# A nanobody against quinol monooxygenase YgiN, change by change

An arginine on a strand of the target was the landmark of this site, with a second arginine two positions along and a helical patch of leucine, valine and phenylalanine nearby. The target was quinol monooxygenase YgiN from Hyphomicrobiales, and the binder was a nanobody (VHH). All structures and binding effects here were computed rather than measured, so they may be mistaken.

Target sequence: MSYIVVARWVAKKEHQGDIERILQEFVPQCLTEPGCRSFVAHQSVERPQEFLLYEHYGEEKDFTDHQATSHFKELVLQRAVPLLESRERVPYRILA

Starting nanobody: EVQLVESGGGLVQAGGSLRLSCVASGITIGDSMLAWYRQPPGNERDWVATIEGDIIYYADSVKGRFTVSRDNAKNTLYLQMNSLEPEDTATYYCWDDDGNIWGQGTLVTVSS

Structure prediction before any mutation:
């Protein structure tokens, strides 16, 4: 039922601040999606280029709908991706 | 160990067509989000189109003129570009979301 996505973004060294600003703009828009139950972006204290995104969707289709939004295309695909060293996304299910 | 190699770029006159290929190795292209980006001379990289599974999305600037497809047997992603305009001149890159892998790019020049 619930569909969890954990994403890890590593910003290019000179673009850490840009990724911070992008995420600050992105998260509120994700939370307007009917299928997004929560979305929290974290920055590593020790490695500030590294970000962890905890994304909670009602079901897998809601994650697919998330990737179809204008804010995903504009903020993630157009703006963030070229500024990243790496990006990983891994689905999880709730265990406890 | 994932490698993406673009090919098919070249010089084409405005109104013409061109088909780009992106051959993947070390990954099966049907398992991840893949995209085409382009970088016009002197400009930043622009998102062009994305495919994940059977879902394909296009940037407004190319919608109706460009088509993404894939051939799983050849592990190849394609970009069919029709009705090309000088503004489409750019180096075109294939991108794989898994591991944030970029190809080296292929240059498309559209002459007026």
């Amino acid at each position: 039922m619930s569909y969890i996505v954990v994403a890890r973004w590593v910003a290019k060294k000179e673009h850490q601040g840009d990724i911070e600003r992008i995420l600050q703009e992105f998260v509120p828009q994700c939370l307007t999606e009917p299928g997004c139950r929560s979305f929290v972006a974290h920055q590593s204290v020790e490695r500030p280029q590294e970000f962890l995104l905890y994304e909670h969707y009602g079901e897998e289709k809601d994650f697919t709908d998330h990737q179809a939004t204008s804010h995903f295309k504009e903020l993630v695909l157009q703006r963030a991706v070229p500024l990243l060293e790496s990006r990983e996304r891994v689905p999880y299910r709730i265990l406890a | 160990e994932v490698q993406l190699v673009e090919s098919g770029g070249g010089l084409v006159q405005a109104g013409g067509s061109l088909r780009l290929s992106c051959v993947a190795s070390g990954i099966t292209i049907g398992d991840s989000m893949l995209a085409w980006y382009r970088q016009p001379p002197g400009n930043e990289r622009d998102w062009v189109a994305t495919i994940e599974g059977d879902i394909i999305y296009y940037a407004d600037s190319v919608k109706g003129r460009f088509t993404v497809s894939r051939d799983n047997a050849k592990n190849t992603l394609y970009l069919q570009m029709n009705s090309l305009e000088p503004e489409d001149t750019a180096t075109y890159y294939c991108w794989d979301d898994d591991g944030n892998i970029w190809g080296q790019g292929t240059l498309v020049t559209v002459s007026s």

Residue numbers run sequentially along each chain and follow no antibody scheme.

At the start, the binder's Y37, W47, W95 and W102 covered the helical patch around target L77 and V81. Binder M33 in CDR1 lay against target Q67 and F72, and Y57 in CDR2 against target A68 and K73. From CDR3, D97 paired with target R87 and R89, while N100 hydrogen-bonded to the target backbone. Each mutant was made from the best design so far, the incumbent, and compared with it.

## CDR1 and CDR2 along the helices

M33->W was predicted to weaken binding. The tryptophan kept methionine's contacts with target Q67 and F72 and also reached R89. It may have crowded that arginine, but no lost contact explained the result.

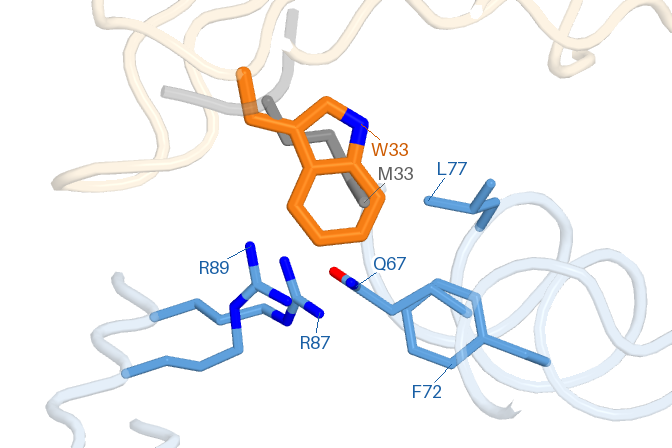
M33->W beside target Q67, F72 and R89, with the old side chain in gray, the new one in orange and target residues in blue. Each close-up shows one of several predicted models, with close polar atoms joined by dashes; the text counts only contacts that most of the models share.

The mutant Y57->Q + D97->P was less likely to bind, by the model. Glutamine hydrogen-bonded to the backbone of target A68 but left K73, and proline only grazed target R87, without aspartate's salt bridges. The framework's hydrogen bonds to target Q78 also disappeared. Either change could have been responsible.

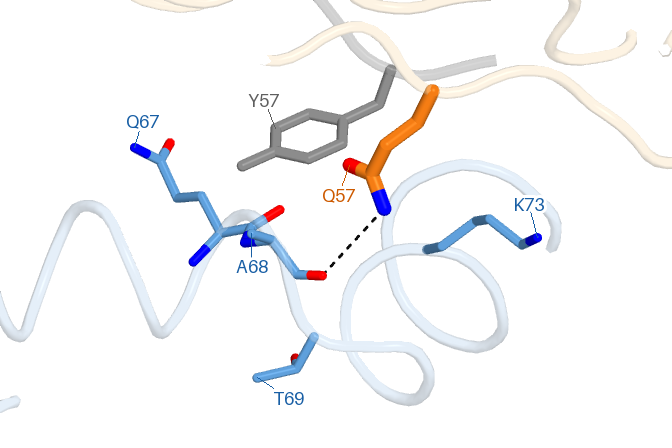
Y57->Q with target Q67, A68, T69 and K73.

## CDR3 and the arginine strand

For D97->Y, the predicted effect was strongly negative. Tyrosine lay against target F72, L77, R87 and R89 and made a backbone hydrogen bond to R87, but the salt bridges were gone. The wider contact apparently could not replace a carboxylate beside the arginines.

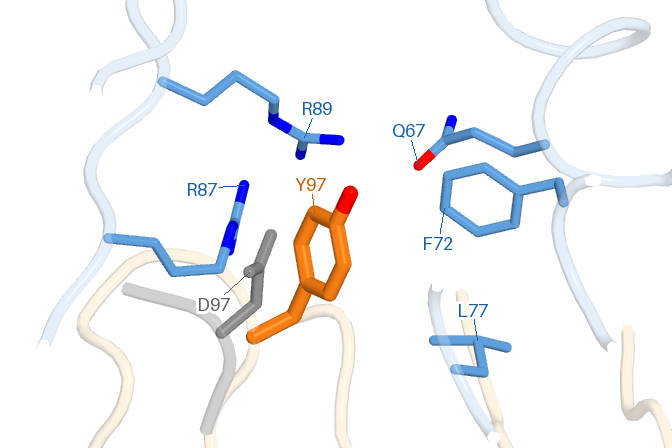
D97->Y among target F72, L77, R87 and R89.

N100->E made the nanobody much less likely to bind, by the model. Asparagine had touched target S86 and hydrogen-bonded to the backbone of L84 and E85. Glutamate instead formed salt bridges with target R87 and R89 and bonded to the E88 backbone. Elsewhere, binder M33, Y37 and D46 lost contacts with target Q67, L77 and Q78, respectively, suggesting that the new charge pairing came at the expense of the fit along the helices.

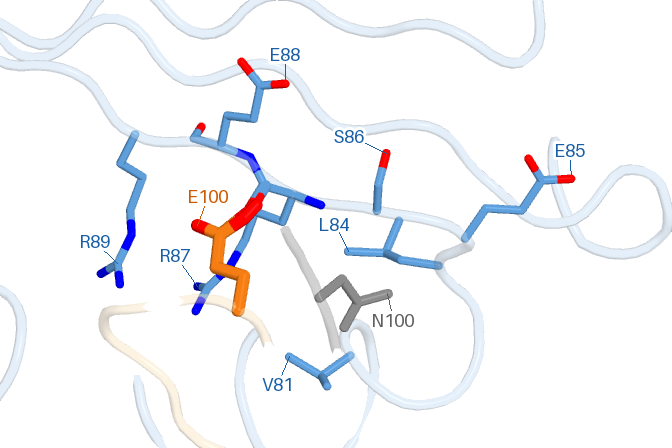
N100->E beside the target stretch from L84 to R89.

D97->W was predicted to weaken binding sharply. The indole rested on target V81 and R87 with no salt bridge, while binder M33 slipped off target Q67 and binder W95 off target L77. As with tyrosine, the likely cause was lost charge, added bulk or both.

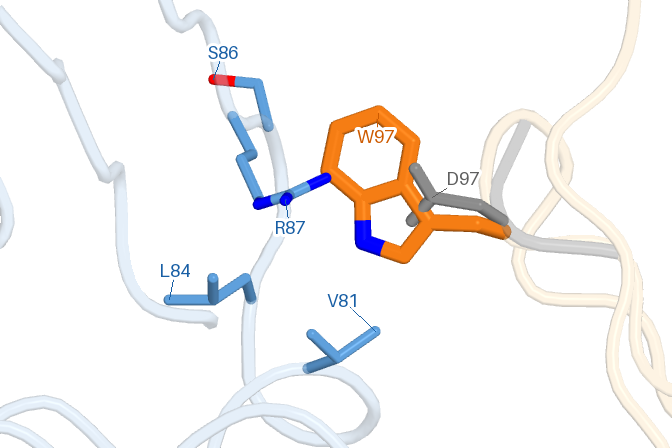
D97->W near target V81 and R87, with the old binder laid onto the new pose.

E52->N + D97->Q had a large negative predicted effect. Both binder positions lost their salt bridges: N52 only brushed target Q67, while Q97 hydrogen-bonded to target Q67 and R87. Binder D98 picked up target R89, but hydrogen bonds to target Q78 and E85 were lost. Neutralizing both acids probably cost too much, though their shares could not be separated.

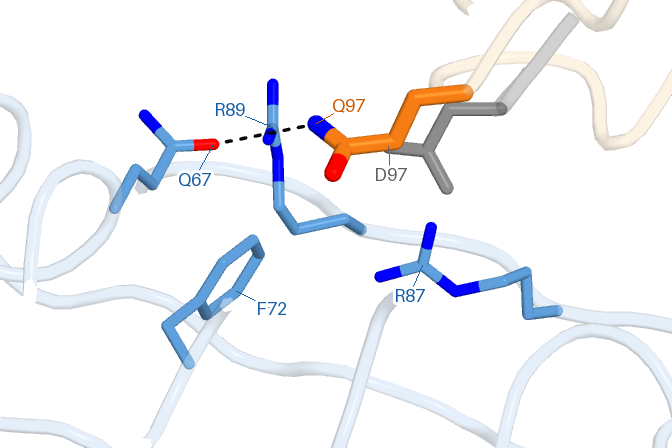
D97->Q with target Q67, F72, R87 and R89.

## The helical face and its lysine

Y57->D was predicted to strengthen binding, and this mutant became the incumbent. Tyrosine had simply leaned on target A68 and K73, whereas aspartate stayed against K73 and formed a salt bridge with it. Binder T50 also met target L77, while binder M33 eased away from target Q67. The lysine's positive charge seemed better served by an acid than by an aromatic ring.

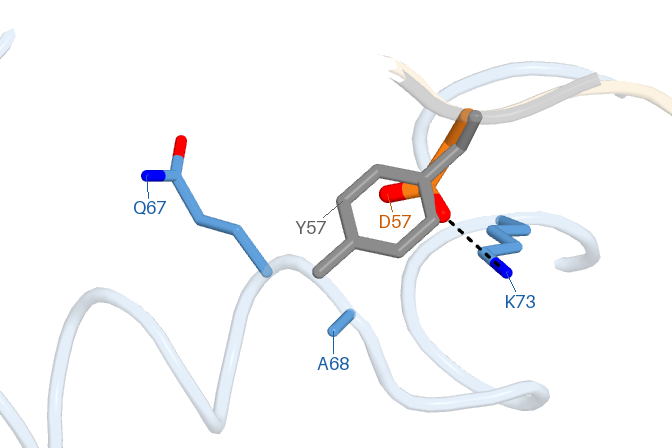
Y57->D with target Q67, A68 and K73.

With M33->N + W95->L, binding became far less likely, by the model. In the incumbent, methionine had skimmed target Q67, F72 and L77, and tryptophan had covered target V81. The mutant could not be placed reliably on the target, so there were no new contacts to interpret.

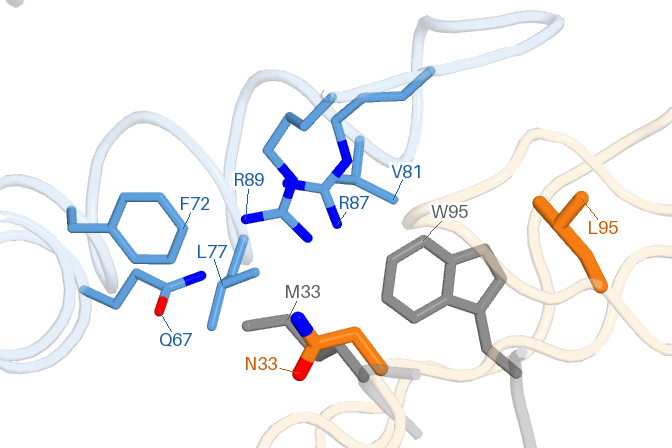
M33->N + W95->L with target Q67, F72, L77 and V81.

The predicted effect of W95->V + N100->S was strongly negative. Valine lost target V81 and found no lasting contact. Serine barely reached target E85, without asparagine's hydrogen bonds to the backbone. Binder T50 also left target L77, and binder R45 came near the like-charged target K12. Shortening both side chains plausibly left CDR3 poorly supported.

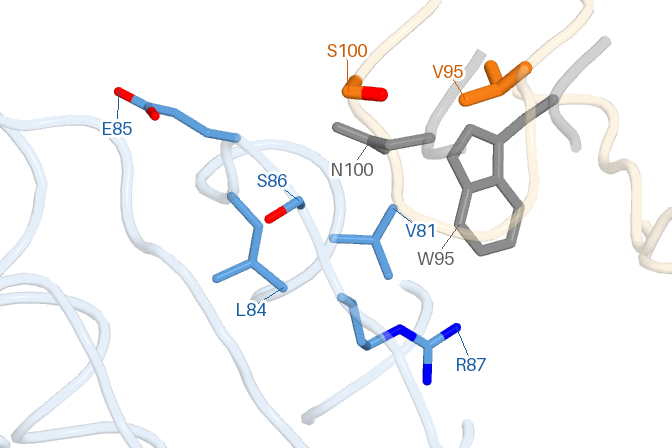
W95->V + N100->S with target V81, L84, E85 and S86.

M33->I + E52->Q was more likely to bind, by the model, and both changes were carried forward. Isoleucine settled against target Q67, which methionine had only skimmed. Glutamine gave up the salt bridge to target R89 and hydrogen-bonded to the Q67 backbone.

The framework contacts shifted too. Binder E44 gained a salt bridge to target K12 and a hydrogen bond to H15, though it also neared the acidic E14, while some contacts with target K73, L77 and Q78 dropped away. A better fit around Q67 may have helped, but neither change was tested alone.

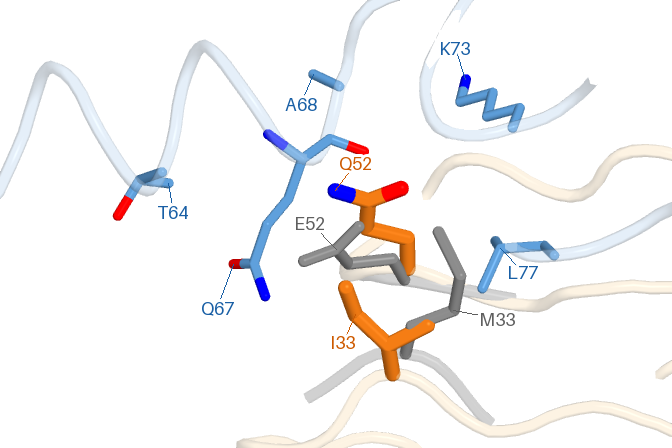
M33->I + E52->Q near target Q67, A68 and L77, with the old binder laid onto the new pose.

D57->Q had a negative predicted effect. The salt bridge to target K73 gave way to a glancing touch. Since glutamine is polar but neutral, this supported the inference that charge was what made aspartate useful here.

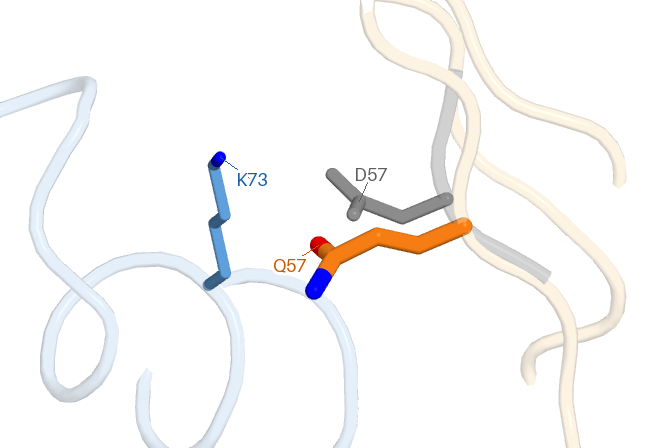
D57->Q beside target K73.

## The loops across the basic residues

D97->Q + D98->E was predicted to weaken binding greatly. Binder E98 preserved the salt bridge that D98 had made with target R89. Binder Q97 kept the hydrogen bonds to target Q67 and R87 and touched F72, but lost the ionic pairing with the arginines. That loss was the likeliest cause, although binder E44 also loosened from target H15, and binder Q52 lost its bond to the target backbone.

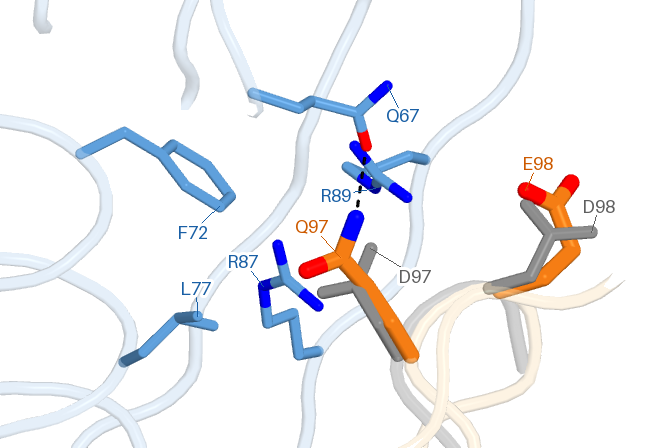
D97->Q + D98->E with target Q67, F72, R87 and R89.

By the model, D97->W + N100->K was much less likely to bind. Tryptophan spread over target F72, V76, L77, V81 and R87 and retained the hydrogen bonds, but not the salt bridges. Lysine lay against target E88, whereas asparagine had lain against R87. Removing an acid and adding a base probably made CDR3 a poor match for the arginines, despite the extra hydrophobic contact.

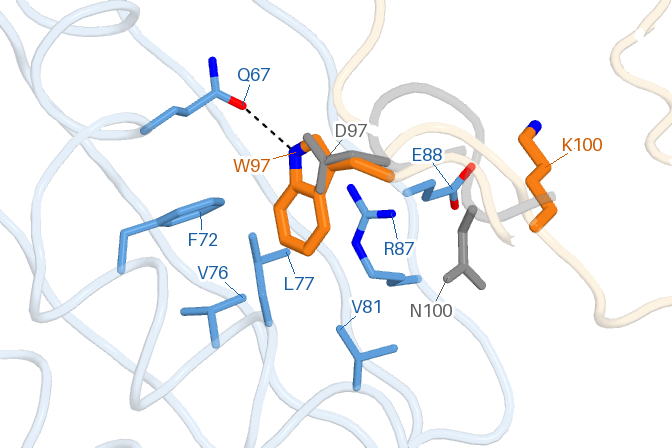
D97->W + N100->K with target F72, V76, L77, V81, R87 and E88.

For D57->Y + D98->Y, the predicted effect was large and negative. Binder Y57 still touched target K73, and binder Y98 hardly reached target R89, with neither able to form the earlier salt bridge. Binder E44 and Q52 also lost contacts with target H15 and Q67, respectively. Aromatic rings again appeared to be poor substitutes for paired charges.

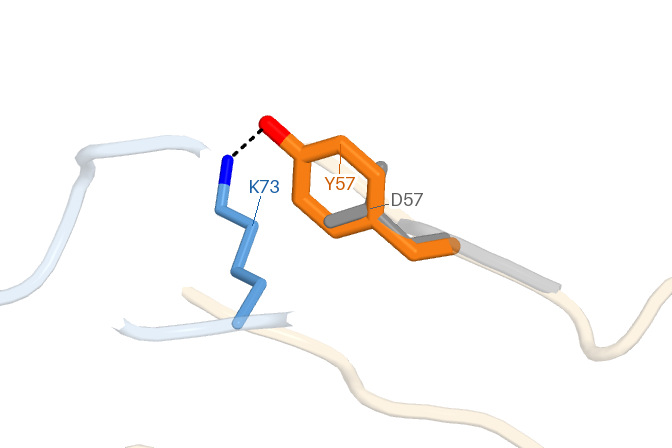
D57->Y beside target K73.

I33->N + D97->L was predicted to weaken binding substantially. Asparagine kept only a faint contact with target Q67. Leucine nestled against target F72 and L77 and made backbone hydrogen bonds to R87 and R89, but could not balance their charge. This fitted the earlier results at binder position 97, though the CDR1 change may have contributed.

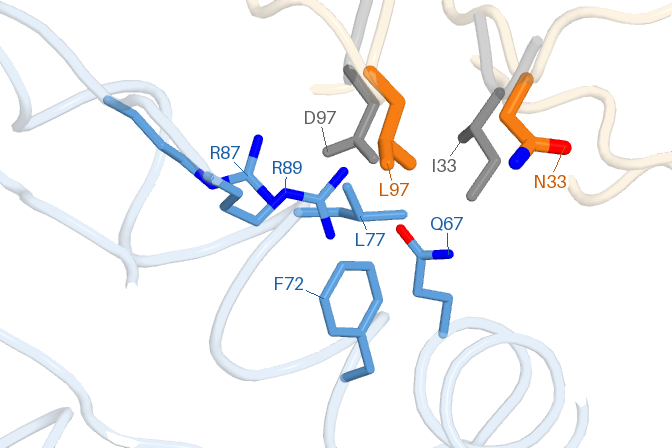
I33->N + D97->L with target Q67, F72, L77, R87 and R89.

The predicted effect of I55->T + N100->A was positive, making this mutant the incumbent. Threonine in CDR2 grazed target K73 as isoleucine had, and alanine rested on target R87 as asparagine had. Binder D97 took over contact with target L77 from W95 and lost its hydrogen bond to target Q67. These contacts did not explain the gain. Asparagine's original bonds to the target backbone were already absent, however, which may have made it easier to replace.

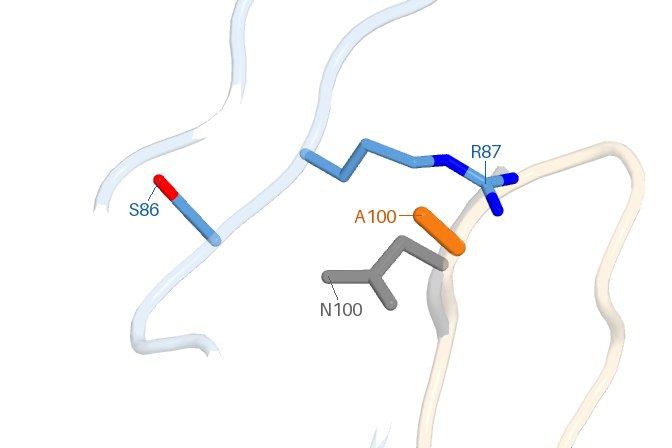
N100->A with target S86 and R87.

I33->L + D57->P left the nanobody less likely to bind, by the model. Leucine kept target Q67 and added L77, and binder Y37 and Q52 gained contacts along the helices, while binder E44 loosened from target H15. Proline touched target K73 without a salt bridge. The missing charge, or proline's constraint on the backbone, may have outweighed the added contact.

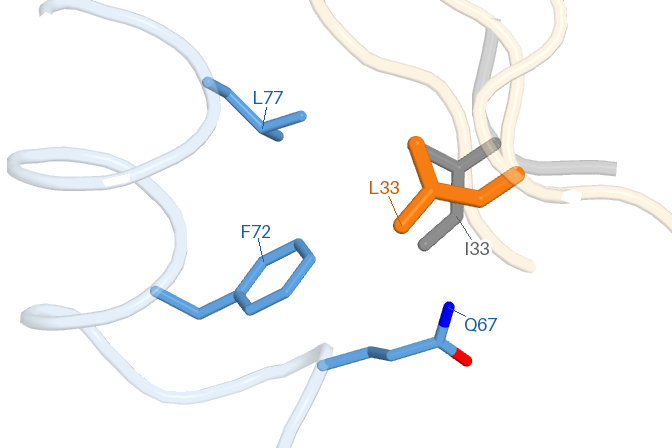
I33->L with target Q67, F72 and L77.

D97->E + D98->W was predicted to weaken binding severely. Glutamate kept the salt bridge to target R89 and hydrogen-bonded to Q67, but lost the R87 salt bridge and the L77 contact. Tryptophan lay against target R89 where aspartate had paired with its charge, and binder R45 approached target K12. The acid's length may have mattered at position 97, but the loss of D98 left that unproven.

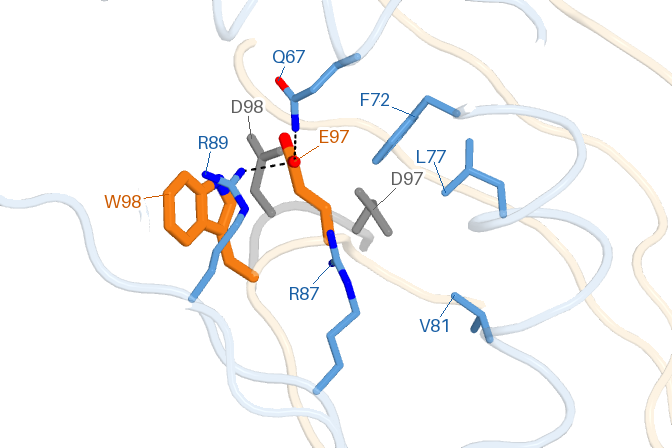
D97->E + D98->W with target Q67, L77, R87 and R89.

## The whole interface

The best design carried M33->I + E52->Q + I55->T + Y57->D + N100->A. By the model, it was far more likely to bind than the starting nanobody, and its interface was predicted with confidence.

Final nanobody: EVQLVESGGGLVQAGGSLRLSCVASGITIGDSILAWYRQPPGNERDWVATIQGDTIDYADSVKGRFTVSRDNAKNTLYLQMNSLEPEDTATYYCWDDDGAIWGQGTLVTVSS

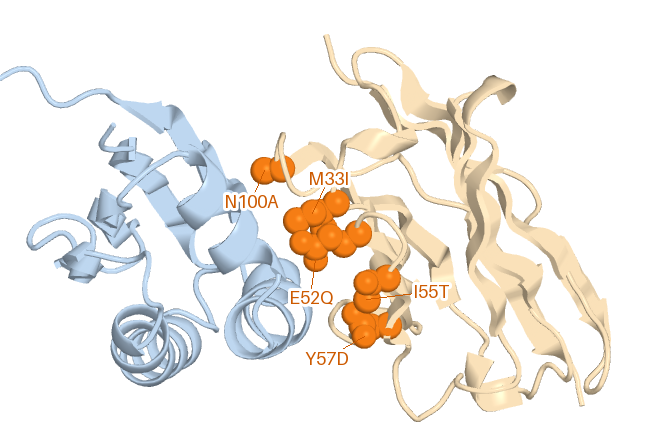
The whole final complex, with the target in pale blue, the binder in pale orange and side chains that differ from the start as orange spheres.

The predictions favored short acids facing the target's basic residues: binder D97 against target R87 and R89, binder D98 against R89, and binder D57 against K73. Single changes supported this at positions 57 and 97, whereas D98 was only changed alongside another residue.

Around target Q67, the favored pair was binder I33 and Q52, a branched hydrophobic side chain and a neutral amide. The small binder residues T55 and A100 were likewise favored as a pair. Binder Y37, W47, W95 and W102 supplied aromatic cover for the target helix from L77 to P82, and binder E44 reached target K12 and H15. Of these last five, only W95 was changed, and both double mutants that shrank it were predicted to bind much more weakly.

The predictions argued against tryptophan at binder position 33, glutamate at 100 and a neutral residue at 57. Most consistently, they argued against replacing D97, even with a side chain that touched much more of the target.